# Mutating a minibinder against a DUF2164 domain-containing protein

The target is a DUF2164 domain-containing protein from Campylobacteraceae.

Target sequence: MKELEVYITSRSLSRSYKITVEDDFAQILKEELQGIVDHNNNLDAKDLLGAFVKKSYEKYLQTKGINEILLEIEEIK

Starting binder sequence: SEEKKARLENLLARLEAFEAYVKLNEGYVNVSKQILAQADPGSDLANFAKMAISSDEAFIAYIKPVIALIKKQIERLLREIDAELNQ

Co-folded model of the target and the binder:
């Protein structure tokens, strides 16, 4: 388990949040956060919204793959 | 047969991918829950964290029955292949 410290700015106030995750997931999070934080290593509402929209689009793409599998299973029946 | 063996390999690969998607989204839920626990109640961040948790949990619940169906098809296909080898 590893602890990551994340700085999130809300209404012009920056605050740190501590997140404890598995070691291999911590590395993934660290790299993703480095791609979206500002020059002060902070996240704000725009960054959070952008990350949420990106995740939603990725889920949409995954749903399309699921539908293809469901069609293949029904054709076997 | 070679056709059934190829189909089995495809299903196994899809199963692995979907199990990885579930595991990844379970990780996101865990992170969002930790942020929610530290955020001020009723804040924009708390509301964002709640929304993220709800979205990720719904997606996980959607995928898990699909995983179960893929596992069933793999089991059926393995039985068919085994029956062919015992002819």
């Amino acid at each position: 388990m590893k602890e990551l410290e994340v700085y999130i700015t809300s209404r012009s106030l920056s605050r740190s949040y501590k997140i404890t995750v598995e070691d291999d997931f911590a590395q993934i999070l660290k790299e993703e956060l480095q791609g979206i934080v500002d020059h002060n290593n902070n996240l704000d509402a725009k960054d959070l919204l952008g990350a949420f929209v990106k995740k939603s689009y990725e889920k949409y793409l995954q749903t399309k793959g699921i539908n293809e599998i469901l069609l293949e299973i029904e054709e076997i029946k | 047969s070679e056709e059934k063996k190829a189909r089995l390999e495809n299903l196994l690969a899809r199963l692995e991918a979907f199990e990885a998607y579930v595991k990844l989204n379970e990780g996101y839920v865990n992170v969002s829950k930790q942020i929610l626990a530290q955020a001020d109640p009723g804040s924009d961040l708390a509301n964002f964290a709640k929304m993220a948790i709800s979205s990720d949990e719904a997606f996980i619940a959607y995928i898990k029955p699909v995983i179960a169906l893929i596992k069933k098809q793999i089991e059926r296909l393995l039985r068919e292949i085994d029956a062919e080898l015992n002819q």

All structures and binding changes described here are computational predictions, not measurements.

## 1. Asn25 to Lys

With Asn25 to Lys, the predicted affinity of the binder for the target falls. Asn25, in the binder's first helix, only grazes target Lys59. The variant cannot be placed reliably on the target, so its contacts are unknown, but repulsion between the two lysines is a plausible cause. The starting design remains the template, the best design so far and the basis for the next variant.

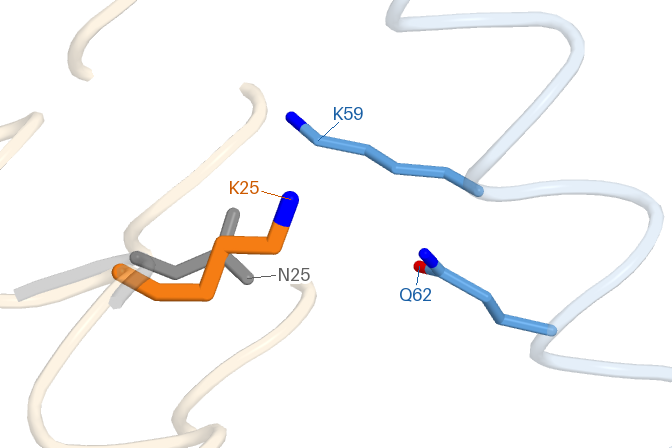
Asn25 to Lys near target Lys59 and Gln62, with the old side chain gray, the new one orange and target residues blue. Here and below, any dashes link polar atoms that lie close in one sampled model; only those that persist from model to model count as bonds in the text.

## 2. Leu24 to Trp, Val31 to Lys, Leu45 to Met

On mutating Leu24 to Trp, Val31 to Lys and Leu45 to Met, predicted binding goes down. In the template, Leu24 rests on target Phe25, Val31 on target Ile19, and Leu45 on target Ile8 and Tyr17. No dependable complex emerges for the variant. Added bulk or charge may disturb these hydrophobic contacts, though no single mutation can be blamed.

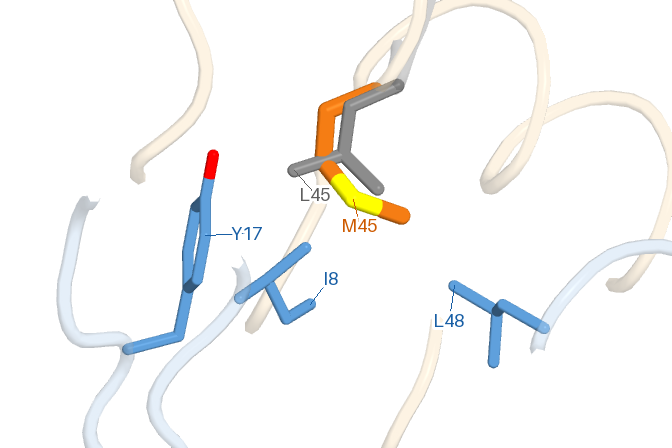
Leu45 to Met with target Ile8, Tyr17 and Leu48.

## 3. Asn25 to Ser, Tyr62 to His, Val66 to Ala

For Asn25 to Ser, Tyr62 to His and Val66 to Ala, the computed verdict on binding is neutral. Ser25 makes no lasting contact. In the second helix, His62 keeps the tyrosine's contact with target Thr63 but trades packing against target Ile66 for a hydrogen bond to target Asn67. Ala66 retains target Ile66 and adds target Leu70. Gains and losses may cancel, and the template is unchanged.

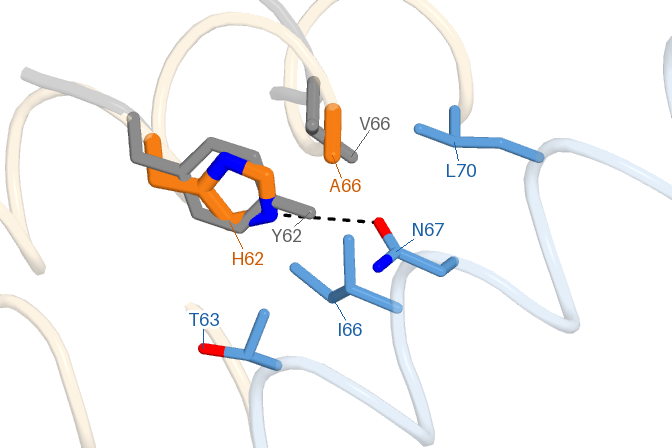
Tyr62 to His and Val66 to Ala with target Thr63, Ile66, Asn67 and Leu70.

## 4. Tyr21 to Glu, Ser55 to Ile, Phe59 to Tyr

In the variant with Tyr21 to Glu, Ser55 to Ile and Phe59 to Tyr, predicted recognition of the target is about equal to the template's. Glu21 largely gives up the tyrosine's contact with target Gln62, while the new Tyr59 hydrogen-bonds to that residue. Position 55 exchanges a hydrogen bond to target Lys59 for nonpolar contact with target Phe52. These trades appear to balance, and none is kept.

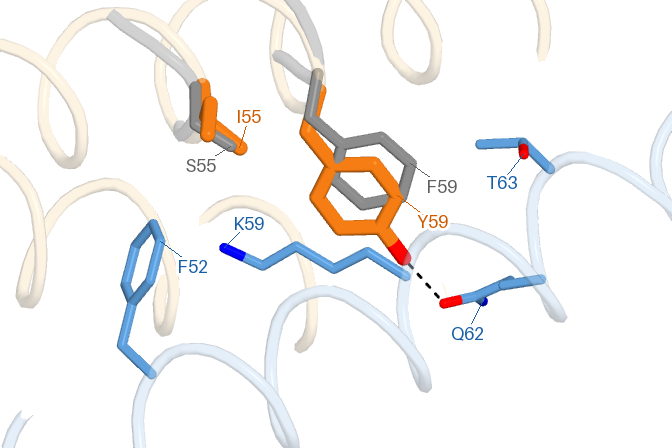
Phe59 to Tyr and Ser55 to Ile with target Phe52, Lys59, Gln62 and Thr63.

## 5. Asn10 to Glu, Ala39 to Tyr, Asp44 to Glu

Modelled engagement of the target by the variant with Asn10 to Glu, Ala39 to Tyr and Asp44 to Glu wanes. In the template, Asn10 has no steady partner, Ala39 in the loop brushes target Tyr17, and Asp44 brushes target Arg11. The variant's position on the target is uncertain, and these marginal contacts do not explain the loss.

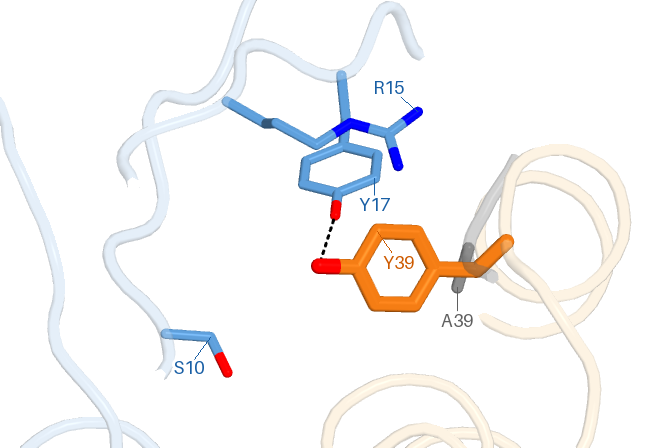
Ala39 to Tyr with target Ser10, Arg15 and Tyr17.

## 6. Gly27 to Ala, Leu45 to Arg, Phe59 to Tyr

With Gly27 to Ala, Leu45 to Arg and Phe59 to Tyr, expected affinity falls, and no trustworthy arrangement is found. Gly27 only skims target Phe25, and Tyr59 is tolerated in variant 4. Suspicion therefore falls on Arg45, which puts a charge where leucine meets target Ile8 and Tyr17, although its effect is not isolated.

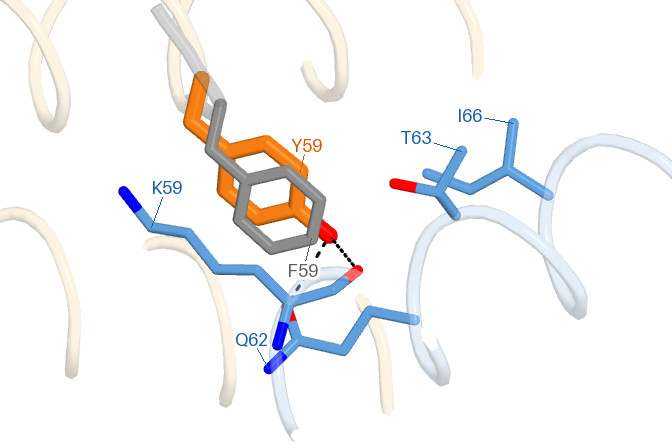
Phe59 to Tyr with target Lys59, Gln62, Thr63 and Ile66.

## 7. Tyr21 to Trp

On mutating Tyr21 to Trp, predicted binding stays about the same. Either ring lies against target Gln62, so the larger one seems to add little. Elsewhere, binder Arg7 gains a salt bridge to target Glu75, while binder Gln38 loses a backbone hydrogen bond to target Arg15. The template keeps tyrosine.

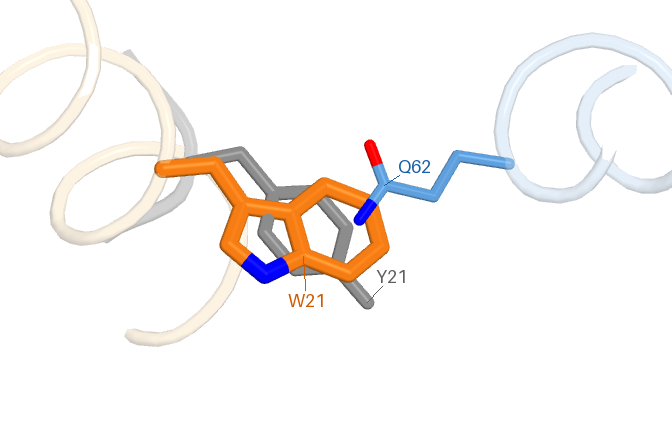
Tyr21 to Trp with target Gln62.

## 8. Gln73 to Glu

For Gln73 to Glu, the predicted effect on binding is neutral. Both side chains reach from the second helix to target Ile73. They are nearly the same shape, and the new charge finds no partner, which probably explains the indifference. Glutamine stays.

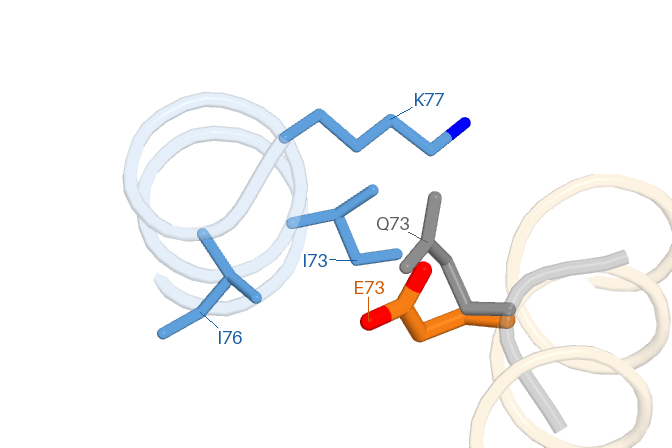
Gln73 to Glu with target Ile73, Ile76 and Lys77.

## 9. Asn30 to Trp, Ile70 to Thr, Gln73 to Leu

In the variant with Asn30 to Trp, Ile70 to Thr and Gln73 to Leu, computed recognition is poorer than in the template. Asn30 lies at the fringe of target Thr20 and Val21, Ile70 meets target Ile69, and Gln73 meets target Ile73. Threonine may weaken a hydrophobic contact, or tryptophan may crowd its neighbours, but the modelled complex is too uncertain to tell.

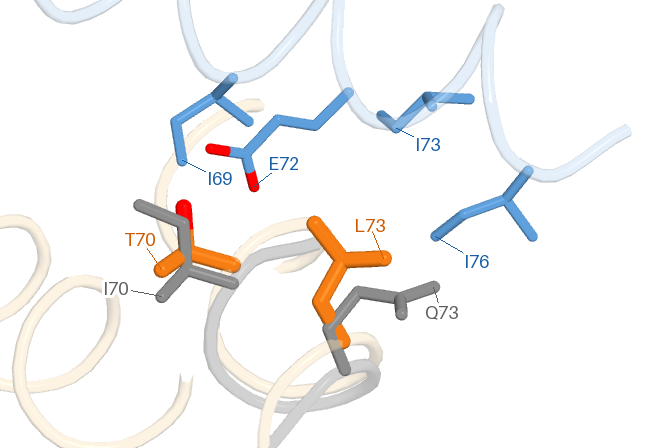
Gln73 to Leu and Ile70 to Thr with target Ile69, Glu72, Ile73 and Ile76.

## 10. Phe18 to Glu, Phe48 to Ser, Ser55 to Gln

Predicted engagement by the variant with Phe18 to Glu, Phe48 to Ser and Ser55 to Gln weakens. Phe18 spans target Ile66 and Ile69, whereas glutamate reaches only the latter. Ser48 abandons target Leu48 and Phe52, and binder Met51 also loses that phenylalanine. Gln55 lacks the serine's hydrogen bond to target Lys59. Uncovering two hydrophobic patches is a likely cost, and the starting design remains the template.

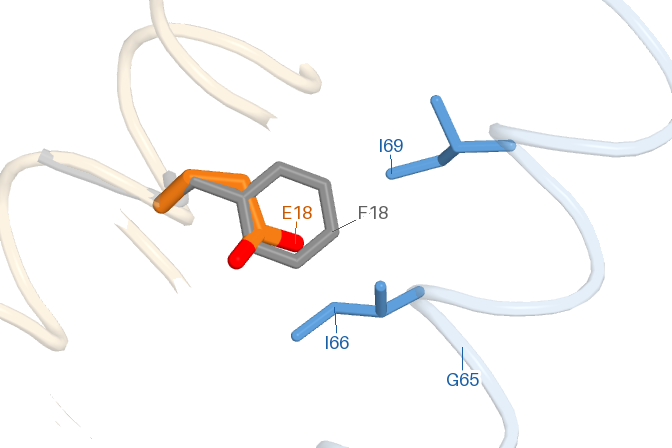
Phe18 to Glu with target Gly65, Ile66 and Ile69.

## 11. Asn10 to His, Phe48 to Leu, Tyr62 to Phe

With Asn10 to His, Phe48 to Leu and Tyr62 to Phe, predicted affinity rises. His10 hydrogen-bonds to target Glu72, where asparagine has no steady contact. Binder Leu48 keeps target Leu48 and Phe52 and adds target Leu49. Phe62 sheds a hydroxyl while staying against target Thr63 and Ile66, which may suit that partly nonpolar surface. The credit cannot be divided, and all three mutations enter the template.

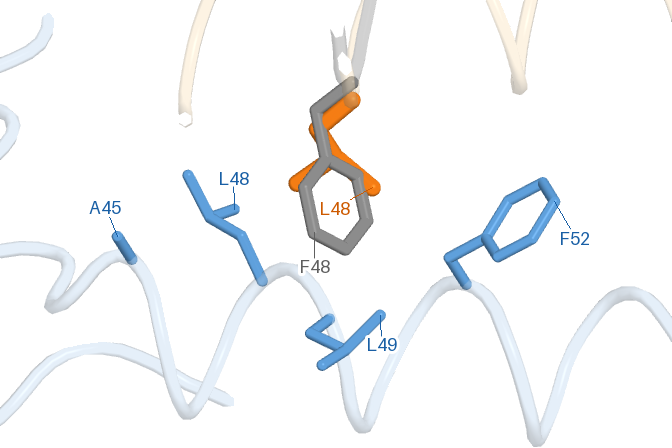
Phe48 to Leu with target Ala45, Leu48, Leu49 and Phe52.

## 12. Val31 to Ala, Ala52 to Lys, Val66 to Ala

On mutating Val31 to Ala, Ala52 to Lys and Val66 to Ala, computed binding goes up. The contacts do not readily explain why. Ala31 draws back from the valine's partners, target Ile19, Phe25 and Leu29, and Ala66 keeps target Leu70 but loses target Ile66. Lys52, like alanine, lies against target Phe52, but brings a like charge near target Lys59.

Elsewhere, binder Leu11 gains target Ile73 and binder Phe62 gains target Asn67, so smaller side chains may let the helices settle differently. This variant becomes the template.

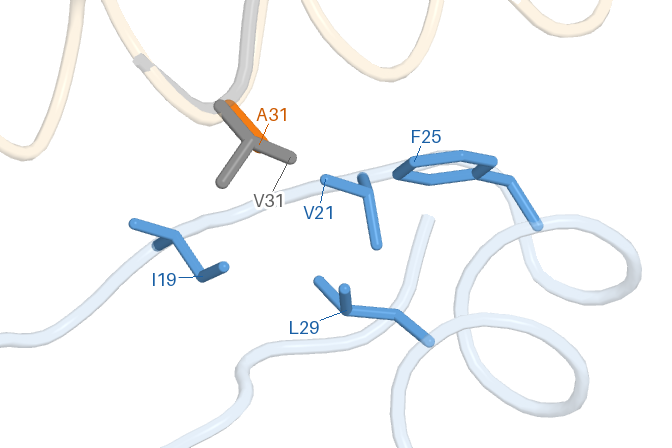
Val31 to Ala with target Ile19, Val21, Phe25 and Leu29.

## 13. Ile35 to Phe

For Ile35 to Phe, the modelled verdict on binding is neutral. Ile35, in the first helix, covers the target's strand residues Tyr17 and Ile19. Phenylalanine keeps both and extends to target Val6 and Ile8. Touching more residues need not improve a design, and the template retains isoleucine.

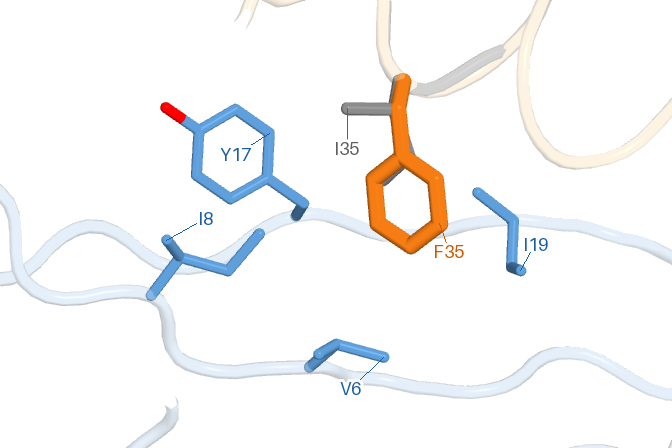
Ile35 to Phe with target Val6, Ile8, Tyr17 and Ile19.

## 14. Asn25 to Trp, Tyr28 to Ile, Leu45 to Ile

In the variant with Asn25 to Trp, Tyr28 to Ile and Leu45 to Ile, predicted recognition is poorer than in the template. Trp25 gains contacts with target Lys55, Lys59 and Gln62, and Ile45 adds target Ser10 to the leucine's partners. Ile28, however, keeps only target Phe25, losing the tyrosine's hydrogen bonds to target Glu32 and Lys55. Binder Arg7, Leu11 and Leu24 also lose contacts. These losses may outweigh the gains, and the mutations are dropped.

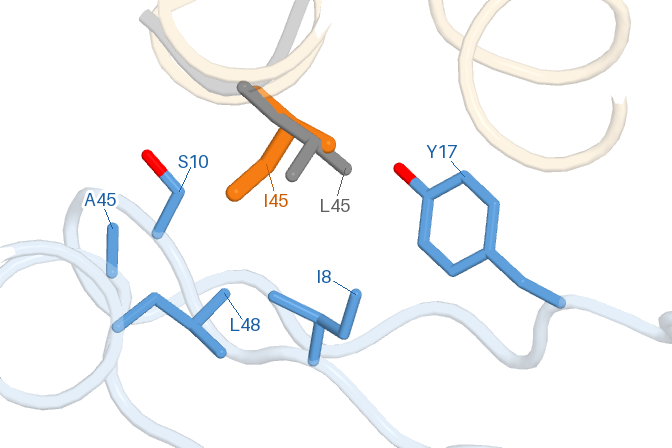
Leu45 to Ile with target Ile8, Ser10, Tyr17, Ala45 and Leu48.

## 15. Leu11 to Met

Computed engagement by the Leu11 to Met variant persists essentially unchanged. Both side chains reach from the first helix to target Ile73. Being hydrophobic and similar in size, they appear interchangeable here, and leucine stays.

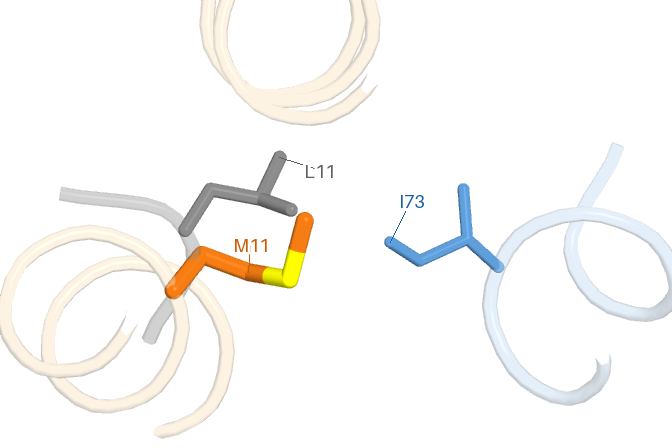
Leu11 to Met with target Ile73.

## 16. Phe18 to Trp

With Phe18 to Trp, predicted affinity rises sharply. Tryptophan keeps the phenylalanine's contacts with target Ile66 and Ile69 and extends to target Leu70. Binder Leu69 also meets that leucine, while binder Leu11 leaves target Ile73. The broader indole ring probably covers this hydrophobic face of the target helix more completely. The gain belongs to a single mutation, which enters the template.

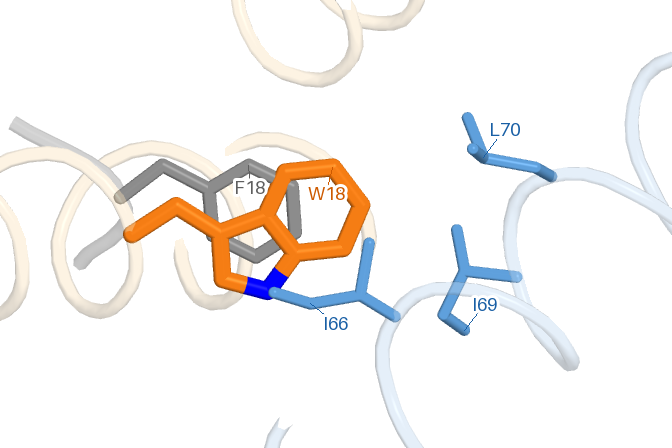
Phe18 to Trp with target Ile66, Ile69 and Leu70.

## 17. Gln73 to Glu

On mutating Gln73 to Glu in the present template, expected binding stays put. As in variant 8, either residue lies against target Ile73 and no salt bridge appears. This position seems to tolerate a negative charge in both backgrounds, and glutamine is retained.

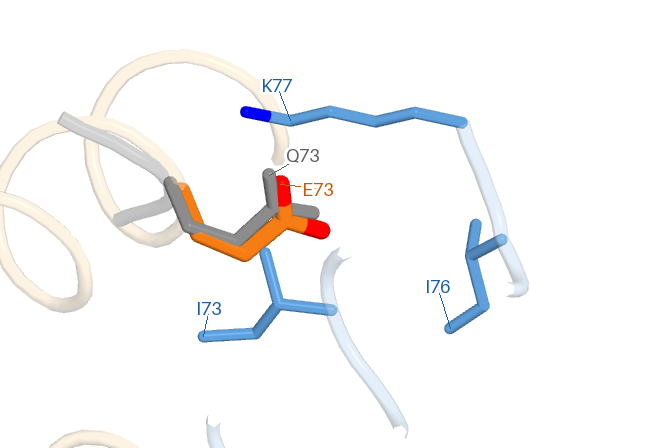
Gln73 to Glu with target Ile73, Ile76 and Lys77.

## 18. Trp18 to Phe, Leu48 to Phe, Lys52 to Ala

For Trp18 to Phe, Leu48 to Phe and Lys52 to Ala, the predicted verdict on binding is strongly unfavorable. All three restore starting residues. Phe18 loses target Leu70, and Ala52 scarcely reaches target Phe52. Phe48 touches the same residues as leucine, including target Leu49, so that contact is not unique to leucine. Variant 16 suggests that removing tryptophan accounts for much of the loss, though the other mutations may contribute. The template stands.

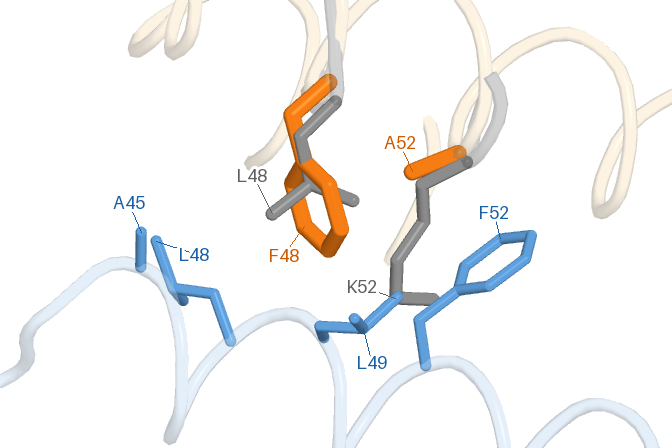
Leu48 to Phe and Lys52 to Ala with target Ala45, Leu48, Leu49 and Phe52.

## The final design and what the target favors

The best design is variant 16, with a confidently modelled interface and far better predicted binding than the start. It carries Asn10 to His, Phe18 to Trp, Val31 to Ala, Phe48 to Leu, Ala52 to Lys, Tyr62 to Phe and Val66 to Ala.

Final binder sequence: SEEKKARLEHLLARLEAWEAYVKLNEGYVNASKQILAQADPGSDLANLAKMKISSDEAFIAFIKPAIALIKKQIERLLREIDAELNQ

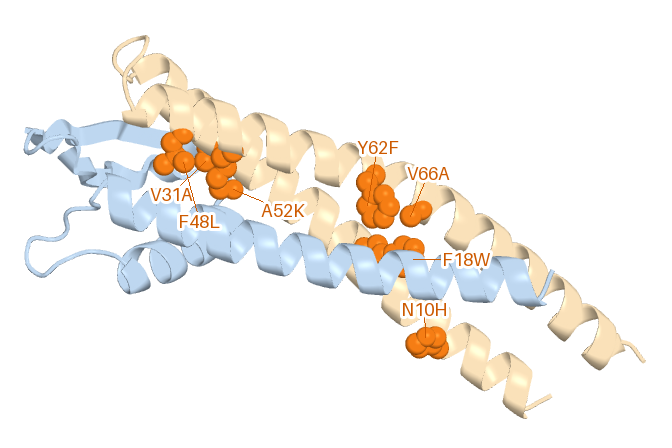
The final complex, with the target pale blue, the binder pale orange and side chains that differ from the start as orange spheres.

The predictions most clearly favor a large aromatic side chain at binder position 18, where tryptophan covers target Ile66, Ile69 and Leu70. Binder Phe62, Ala66, Leu69 and Ile70 line the same target helix. They also favor hydrophobic residues at position 48, against target Leu48, Leu49 and Phe52, and at position 45, which joins binder Ile35 on the target's strands. His10, Ala31, Leu48, Lys52, Phe62 and Ala66 in the binder are supported only in combination.

Polar contacts surround this packing in the preferred model. Binder Tyr28 hydrogen-bonds to target Glu32 and Lys55, binder Ser55 and Asp56 engage target Lys59, and binder Gln34 and Gln38 bond to the backbone of a target strand. Extra bulk at binder positions 21 and 35, methionine at 11 and glutamate at 73 bring no predicted benefit.

The predictions disfavor lysine at binder position 25. With less certainty, because the mutations come in groups, they also argue against replacing Tyr28 with isoleucine and against charged or small polar residues at positions 18, 31, 45, 48 and 70, which face hydrophobic parts of the target.